Engineer: The target is a hemerythrin-like domain-containing protein from Burkholderiales, and the binder is an 83-residue minibinder.

Target sequence: MSASLFDLLHESHEIQRQLCRRLTAARASTAQREQVFLQLKVELEAHAAAEERFLYVPLLMTDPGLSSSRHALSEHHQIEELCEELSVSDKQGEAWLDTAKRLGEKVRHHLKEEERKFFKVAGRILDVDKKDMLGRRYQKDLVRMRKKYAADYQRVDVSSAGEVVAAPR

Starting binder: MRKRRERLFEEDEEDKELEKEIGEIEEEFYKFFRGFLHGKKLNPEAREEFRQLFEQYSELTKFVGFDDVDEDVEEALELEEEQ

Here is the predicted structure of the unmutated complex.
Amino acid sequence: MSASLFDLLHESHEIQRQLCRRLTAARASTAQREQVFLQLKVELEAHAAAEERFLYVPLLMTDPGLSSSRHALSEHHQIEELCEELSVSDKQGEAWLDTAKRLGEKVRHHLKEEERKFFKVAGRILDVDKKDMLGRRYQKDLVRMRKKYAADYQRVDVSSAGEVVAAPR
Amino acid sequence: MRKRRERLFEEDEEDKELEKEIGEIEEEFYKFFRGFLHGKKLNPEAREEFRQLFEQYSELTKFVGFDDVDEDVEEALELEEEQ
């Protein structure tokens, strides 16, 4: 018996919440924040890609789903912009940490909106057979996109991080 | 032996064509989302075209990448810690 579409979406949401808490934890070192950010960026982007394809695409094909889909996609774009800003910013600066805090706040707000509003709209629109099919597709695409993005970002970070790790302090 | 080698090359060409087609559809989704966010209207004709694109994407990804990823995930979950 497979988990429902919304159960699977919630699983990723909990991972995102945990990573957001770690990203802004008071005791985290700069190196820990960088590693957590990499993990969070992978999860956010993989989740957004799979969720857009297998939840919001079906919803925006319906009149009742248009408003929720547009709003969620707008918030995905805003989160993407914050992730990009962190990726190219000076990672040791106070401004980087301020942007990381804004990212965490934006993610938490977005997840609450989806869980409280948009998933309920989706549940009224999608029948049981569609939810089962979309849930399986979302899960497969999430795994695929996690691997893809982790490989892409790991290739860049491993080049830099490998040299730093070789000299323990 | 030689026949196997030539079949592998033919399959590589087929895989490259499928990967290209999948990537092109994914780019169309991204373009659509950016237009939709900037106020592009979703009239019935555009909605039907997008629905057909999604169906094509679902069929293509069923056979090329998704099932292999599922097997990798199942294999990782079945890894024994025989350390």
């Amino acid at each position: 018996m497979s988990a429902s579409l919304f159960d699977l979406l919630h699983e990723s949401h909990e991972i995102q919440r945990q990573l957001c808490r770690r990203l802004t934890a008071a005791r985290a070192s700069t190196a820990q924040r960088e590693q957590v950010f990499l993990q969070l960026k992978v999860e956010l982007e993989a989740h957004a890609a799979a969720e857009e394809r297998f939840l919001y695409v079906p919803l925006l094909m319906t009149d009742p789903g248009l408003s929720s889909s547009r709003h969620a996609l707008s918030e995905h774009h805003q989160i993407e912009e914050l992730c990009e800003e962190l990726s190219v910013s000076d990672k040791q600066g106070e401004a980087w940490l301020d942007t990381a805090k804004r990212l965490g706040e934006k993610v938490r707000h977005h997840l609450k909106e989806e869980e409280r509003k948009f998933f309920k709209v989706a549940g009224r629109i999608l029948d049981v057979d569609k939810k089962d099919m979309l849930g399986r597709r979302y899960q497969k695409d999430l795994v695929r996109m996690r691997k893809k993005y982790a490989a892409d970002y790991q290739r860049v970070d491993v080049s830099s991080a490998g040299e730093v790790v070789a000299a323990p302090r | 032996m030689r026949k196997r080698r030539e079949r592998l090359f033919e399959e590589d060409e087929e895989d490259k064509e499928l990967e290209k087609e999948i990537g092109e559809i994914e780019e169309e989704f991204y373009k659509f989302f950016r237009g939709f966010l900037h106020g592009k209207k979703l009239n019935p004709e555009a909605r039907e075209e997008f629905r057909q694109l999604f169906e094509q994407y679902s069929e293509l990804t069923k056979f090329v990448g998704f099932d292999d990823v599922d097997e990798d995930v199942e294999e990782a979950l079945e890894l024994e810690e025989e350390q």

What is the site like?

Analyst: It is a mostly helical surface, where target F54, V57, L60, M61, L66 and L73 form a hydrophobic patch bordered by charged residues. The binder covers it with its first two helices. All structures and binding effects here come from computation, and none is a laboratory measurement.

Engineer: Call the best binder so far the working design. If F36→Y and F50→Y are its only mutations, does binding stay the same?

Analyst: No, it is predicted to decrease. Binder F36, on helix 1, lies against target L60, L66, S69, R70 and L73, while binder F50, on helix 2, meets target V57, L60 and M61. The mutant cannot be placed reliably. Burying hydroxyls there may be costly, though either mutation could be responsible.

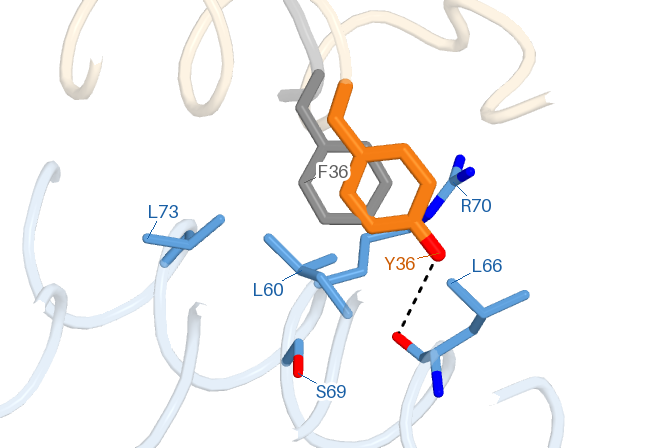
F36→Y beside target L60, L66, S69, R70 and L73, with the old side chain gray, the new one orange and target residues blue. Dashes in these pictures mark polar contacts in a single prediction; the text counts only contacts that most of the models share.

Engineer: A colleague thinks the I22→E mutant binds more poorly than the working design. Is that true?

Analyst: Yes, the prediction agrees. Binder I22, on helix 1, has no consistent target contact, and the mutant's placement is uncertain, so contacts do not explain the loss.

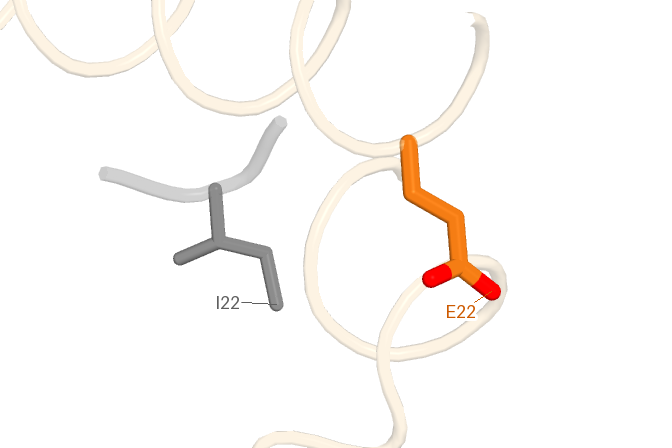
I22→E laid onto the earlier pose, with no target residue near enough to draw.

Engineer: Sort F32→L with D70→W into one of three bins: stronger, weaker or unchanged.

Analyst: Weaker, as modelled. Binder F32, on helix 1, only grazes target L60, and binder D70, in a loop, has no regular partner. No dependable complex emerges, and such sparse contacts leave the cause open.

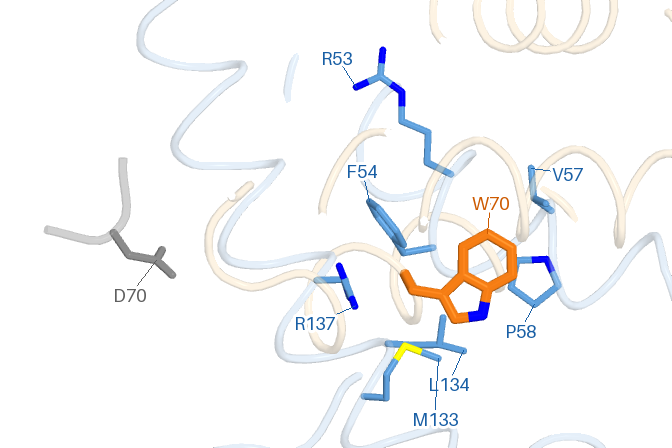
D70→W laid onto the earlier pose, near target residues including F54, M133, L134 and R137.

Engineer: Does L42→M with D72→E weaken or strengthen binding?

Analyst: Neither, predicted binding is steady. The binder's loop residue L42 touches target L60, and methionine also reaches target L66. Binder position 72, on helix 3, stays uninvolved. Elsewhere, binder F29 gains target V57 while binder F50 loses target M61, among other exchanges that may cancel out. Neither mutation is kept.

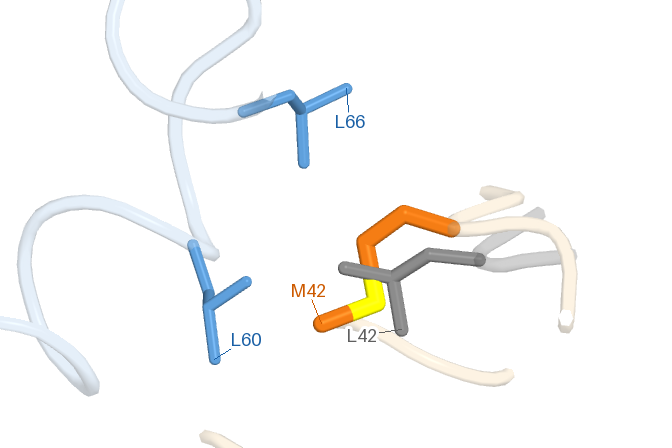
L42→M beside target L60 and L66.

Engineer: Does F66→V with V73→A bring stronger binding than the working design's?

Analyst: No, computed binding is about equal. The binder's loop residue F66 rests against target K140, which the smaller valine only brushes. Binder position 73, on helix 3, has no lasting contact either way. The lysine contact seems to contribute little, and the working design stands.

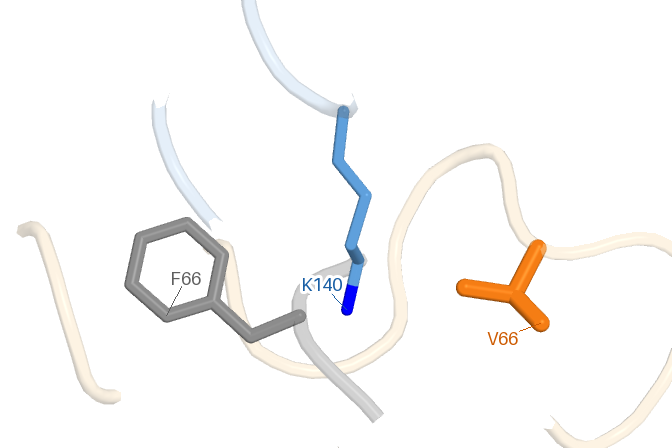
F66→V beside target K140, with the old binder laid onto the new pose.

Engineer: With R51→M and K62→W as the only differences, does binding remain the same?

Analyst: Yes, it is expected to stay roughly level. Both sit on binder helix 2. Methionine touches target M61 as arginine does. Tryptophan removes a positive charge near target R137, leans on target K140 and forms a backbone hydrogen bond with it, but binder F66 loses that lysine. This looks like an even trade, and it is not carried forward.

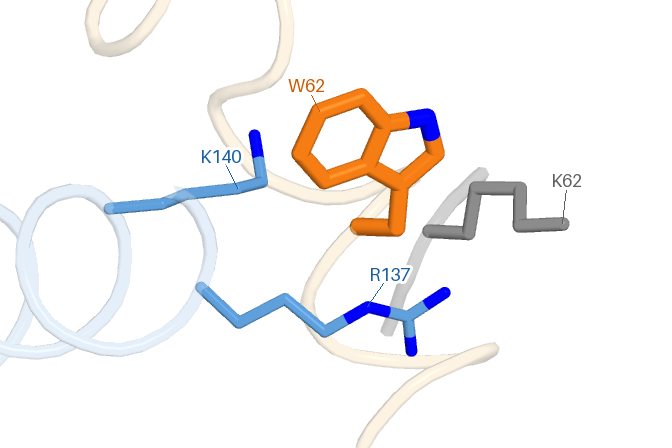
K62→W beside target R137 and K140.

Engineer: My colleague expects S58→Y with K62→E to bind more poorly. What is your opinion?

Analyst: Predicted binding is comparable. Binder S58, on helix 2, hardly reaches the target, whereas tyrosine lies against target M133 and R137. Glutamate turns a likely repulsion from that arginine into a salt bridge. However, binder Y57 loses its hydrogen bonds to target R53 and R144, and binder F50 leaves target M61, possibly offsetting the gains. Neither mutation is adopted.

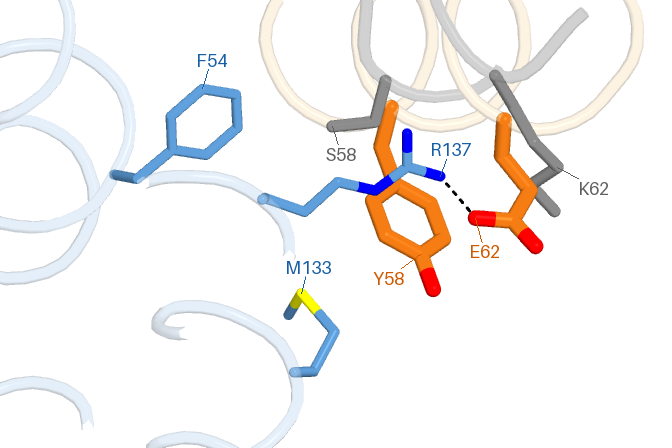
S58→Y and K62→E beside target F54, M133 and R137.

Engineer: Where does F33→H belong: stronger binder, weaker binder or no change?

Analyst: It is a weaker binder, by prediction. Binder F33, on helix 1, nestles against target E52, V57 and L73. Histidine is smaller and more polar, so it probably suits the valine and leucine less well, although the mutant gives no trustworthy structure to inspect.

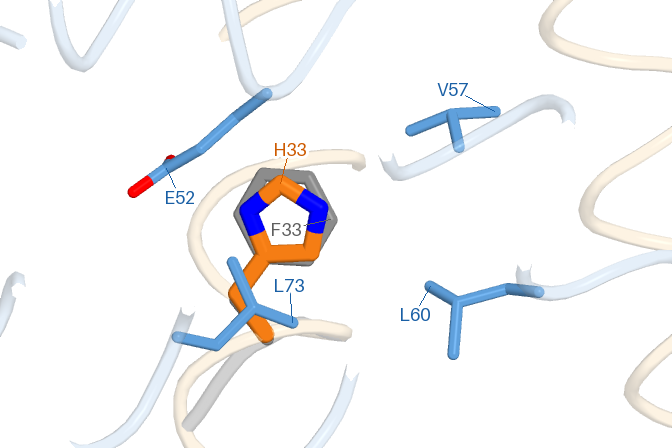
F33→H beside target E52, V57, L60 and L73.

Engineer: Does D72→S strengthen binding or weaken it?

Analyst: Neither, modelled binding holds steady. The binder shifts on the target, but neither aspartate nor serine at this helix 3 position makes a persistent contact. That fits the earlier tolerance of glutamate. The working design is still the starting sequence.

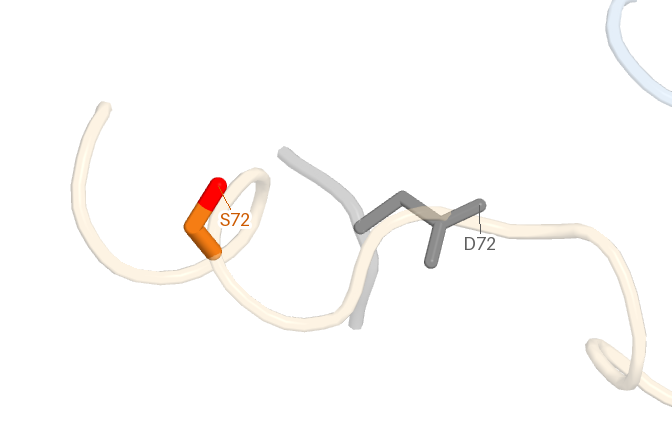
D72→S, with the old binder laid onto the new pose and no target residue near enough to draw.

Engineer: Do R47→Q and R51→Q together produce stronger binding?

Analyst: No, predicted binding weakens. Both arginines on binder helix 2 contact target M61, and binder R47 forms a salt bridge with target D63. Neutral glutamine cannot keep that charge pairing, a plausible cause, but the mutant's position is unresolved and the two effects cannot be separated.

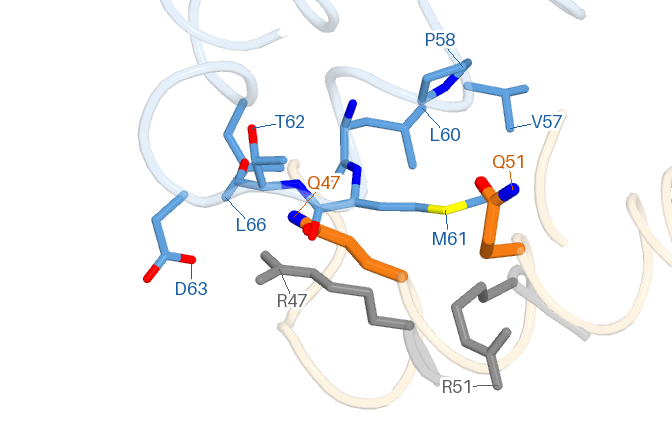
R47→Q and R51→Q laid onto the earlier pose, near target residues including L60, M61 and D63.

Engineer: If only R51→K and F54→Y distinguish a mutant from the working design, is binding unchanged?

Analyst: No, it is predicted to increase greatly, and this becomes the working design. Binder K51 keeps the contact with target M61. Binder F54, on helix 2, touches the target's own F54, V57 and M61; as tyrosine it touches target V57, P58 and M61. The binder's loop also changes partners: F66 moves from target K140 to target R137, and binder D67 forms a salt bridge with that arginine. These gains may outweigh the loss of binder Y57's hydrogen bonds, but neither mutation can take sole credit.

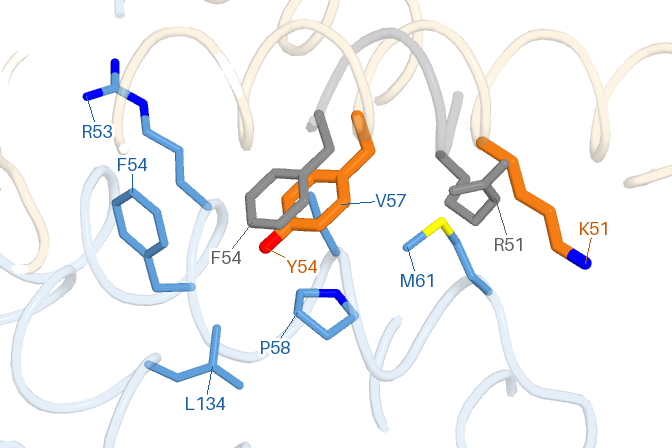
F54→Y and R51→K beside target residues including F54, V57, P58 and M61.

Engineer: On this new working design, my colleague thinks I22→E lowers binding. Does it?

Analyst: Yes, computed binding falls. Binder I22 now skims target R144. Glutamate forms salt bridges with target R53 and R144, but it also approaches the negative target D141, and the binder sits differently. Repulsion or the rearrangement may cost more than the bridges return, although neither is established as the cause of its earlier loss.

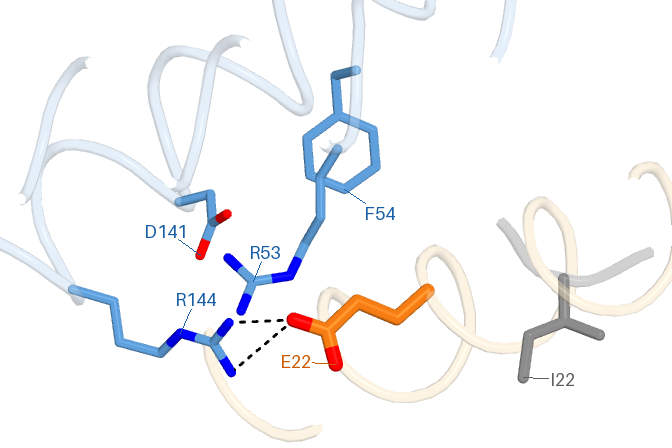
I22→E beside target R53, F54, D141 and R144, with the old binder laid onto the new pose.

Engineer: Classify G39→W as stronger, weaker or unchanged.

Analyst: Much weaker, in the prediction. Binder G39 lies in a loop, just within reach of target R70, and the mutant finds no convincing placement. A bulky ring may not fit there, or the loop may need a backbone shape that glycine adopts easily.

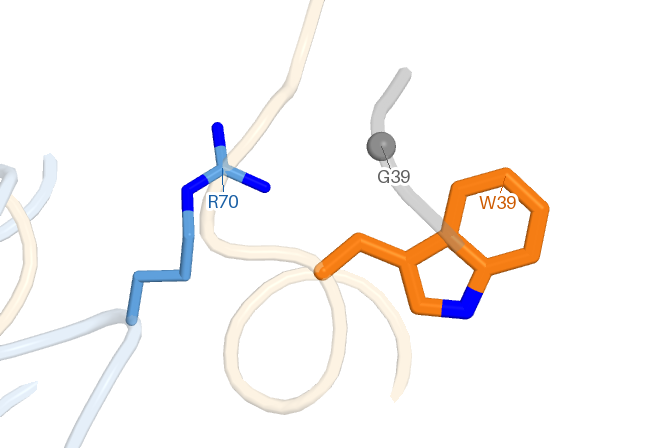
G39→W laid onto the earlier pose, beside target R70.

Engineer: Does Y54→T with E80→L weaken or strengthen binding?

Analyst: It weakens predicted binding sharply. Binder Y54 covers target V57, P58 and M61, whereas binder E80, on helix 3, has no stable target contact. The mutant's arrangement is uncertain. Losing the ring seems the likelier cause, since threonine is too short to span that surface, but the mutations are not separated.

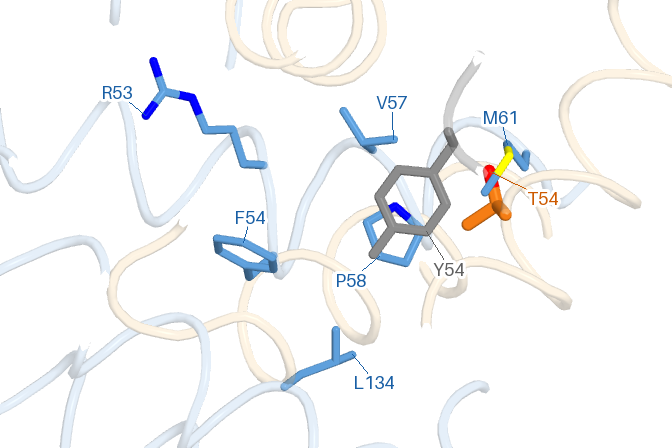
Y54→T laid onto the earlier pose, near target residues including V57, P58 and M61.

Engineer: Does Y57→R give stronger binding than the working design?

Analyst: No, modelled binding is far weaker. Binder Y57, on helix 2, lies against target R53 and F54. The mutant has no reliable docking, but arginine presumably sacrifices aromatic packing while bringing positive charge near target R53 and R144.

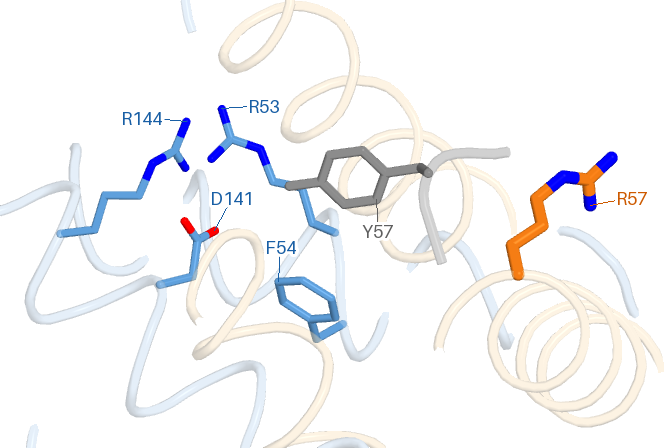
Y57→R laid onto the earlier pose, beside target R53, F54, D141 and R144.

Engineer: If L37→I is the only difference, does binding remain the same?

Analyst: No, it is predicted to increase, and the working design takes this mutation. At this helix 1 position, both side chains meet target L73, S74 and H77. Nearby, binder F36 picks up target S69, and binder K40 gains a backbone hydrogen bond to target R70. Isoleucine branches closer to the backbone, which may seat this end of the helix better.

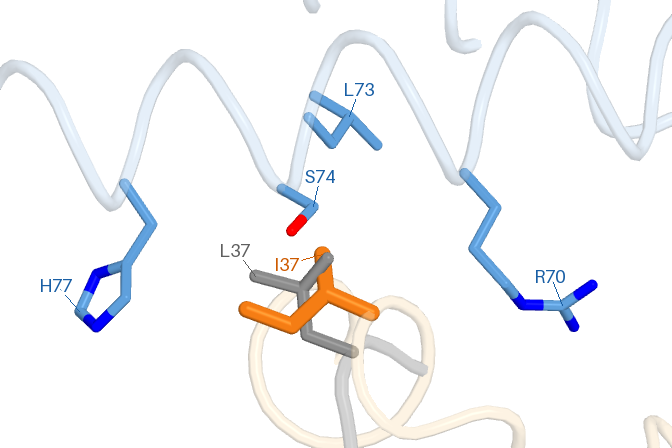
L37→I beside target R70, L73, S74 and H77.

Engineer: My colleague suspects that I22→T with K51→Q binds more poorly. Do you agree?

Analyst: Yes, and the predicted loss is large. Binder I22 has only a glancing contact with target R144, and binder K51 rests on target M61. The mutant cannot be positioned with confidence. Every replacement of I22 fares worse, but so do both mutants carrying Q51, so either could matter.

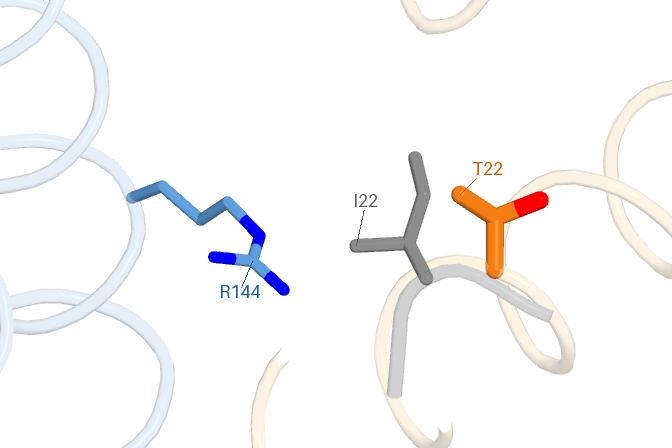
I22→T laid onto the earlier pose, beside target R144.

Engineer: Which bin takes I37→M with F50→Y: stronger, weaker or no change?

Analyst: Weaker, by a wide computed margin. Binder I37 fits against target L73, S74 and H77, and binder F50 against target V57, L60 and M61. No credible complex shows the new contacts. Both mutants containing F50→Y lose, suggesting that its hydroxyl is unwelcome, though flexible methionine may also fit poorly.

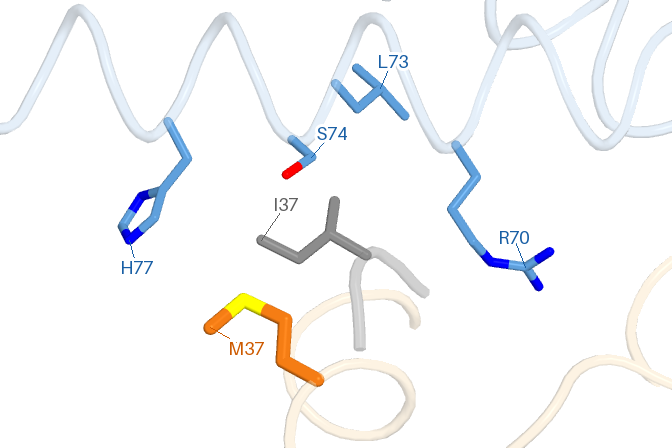
I37→M laid onto the earlier pose, beside target R70, L73, S74 and H77.

Engineer: Which design is best overall?

Analyst: The one carrying L37→I, R51→K and F54→Y. It is predicted to bind far better than the start, with a confidently modelled interface.

Final binder: MRKRRERLFEEDEEDKELEKEIGEIEEEFYKFFRGFIHGKKLNPEAREEFKQLYEQYSELTKFVGFDDVDEDVEEALELEEEQ

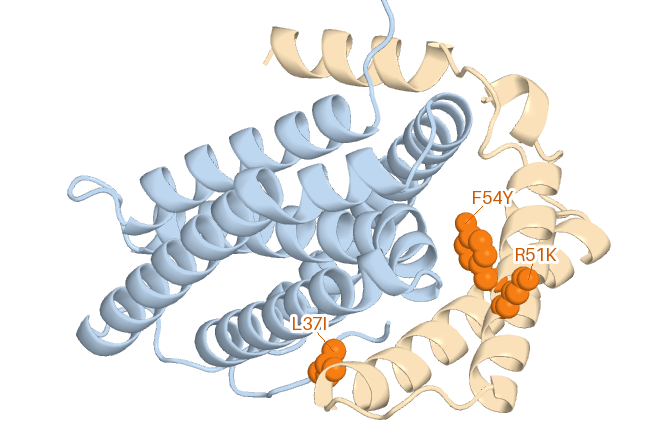
The whole final complex, with the target pale blue, the binder pale orange and the side chains that differ from the start as orange spheres.

Engineer: What does this target want from a binder?

Analyst: The predictions favor close-fitting, largely hydrophobic side chains over its central patch: binder F33, F36 and I37 on helix 1, and F50, Y54 and Y57 on helix 2, with K51 beside target M61. Around the edge they favor complementary charges, pairing binder E26 with target R53 and R144, binder R47 with target D63, and binder D67 and D70 with target R137 and K140, respectively.

They also favor keeping binder I22 and G39, despite their scant contacts, and avoiding histidine at binder position 33 and arginine at 57. Paired mutations argue less firmly against tyrosine at 36 or 50, methionine at 37, threonine at 54 and glutamine at 47 or 51. An added salt bridge need not improve predicted binding when the surrounding fit changes with it.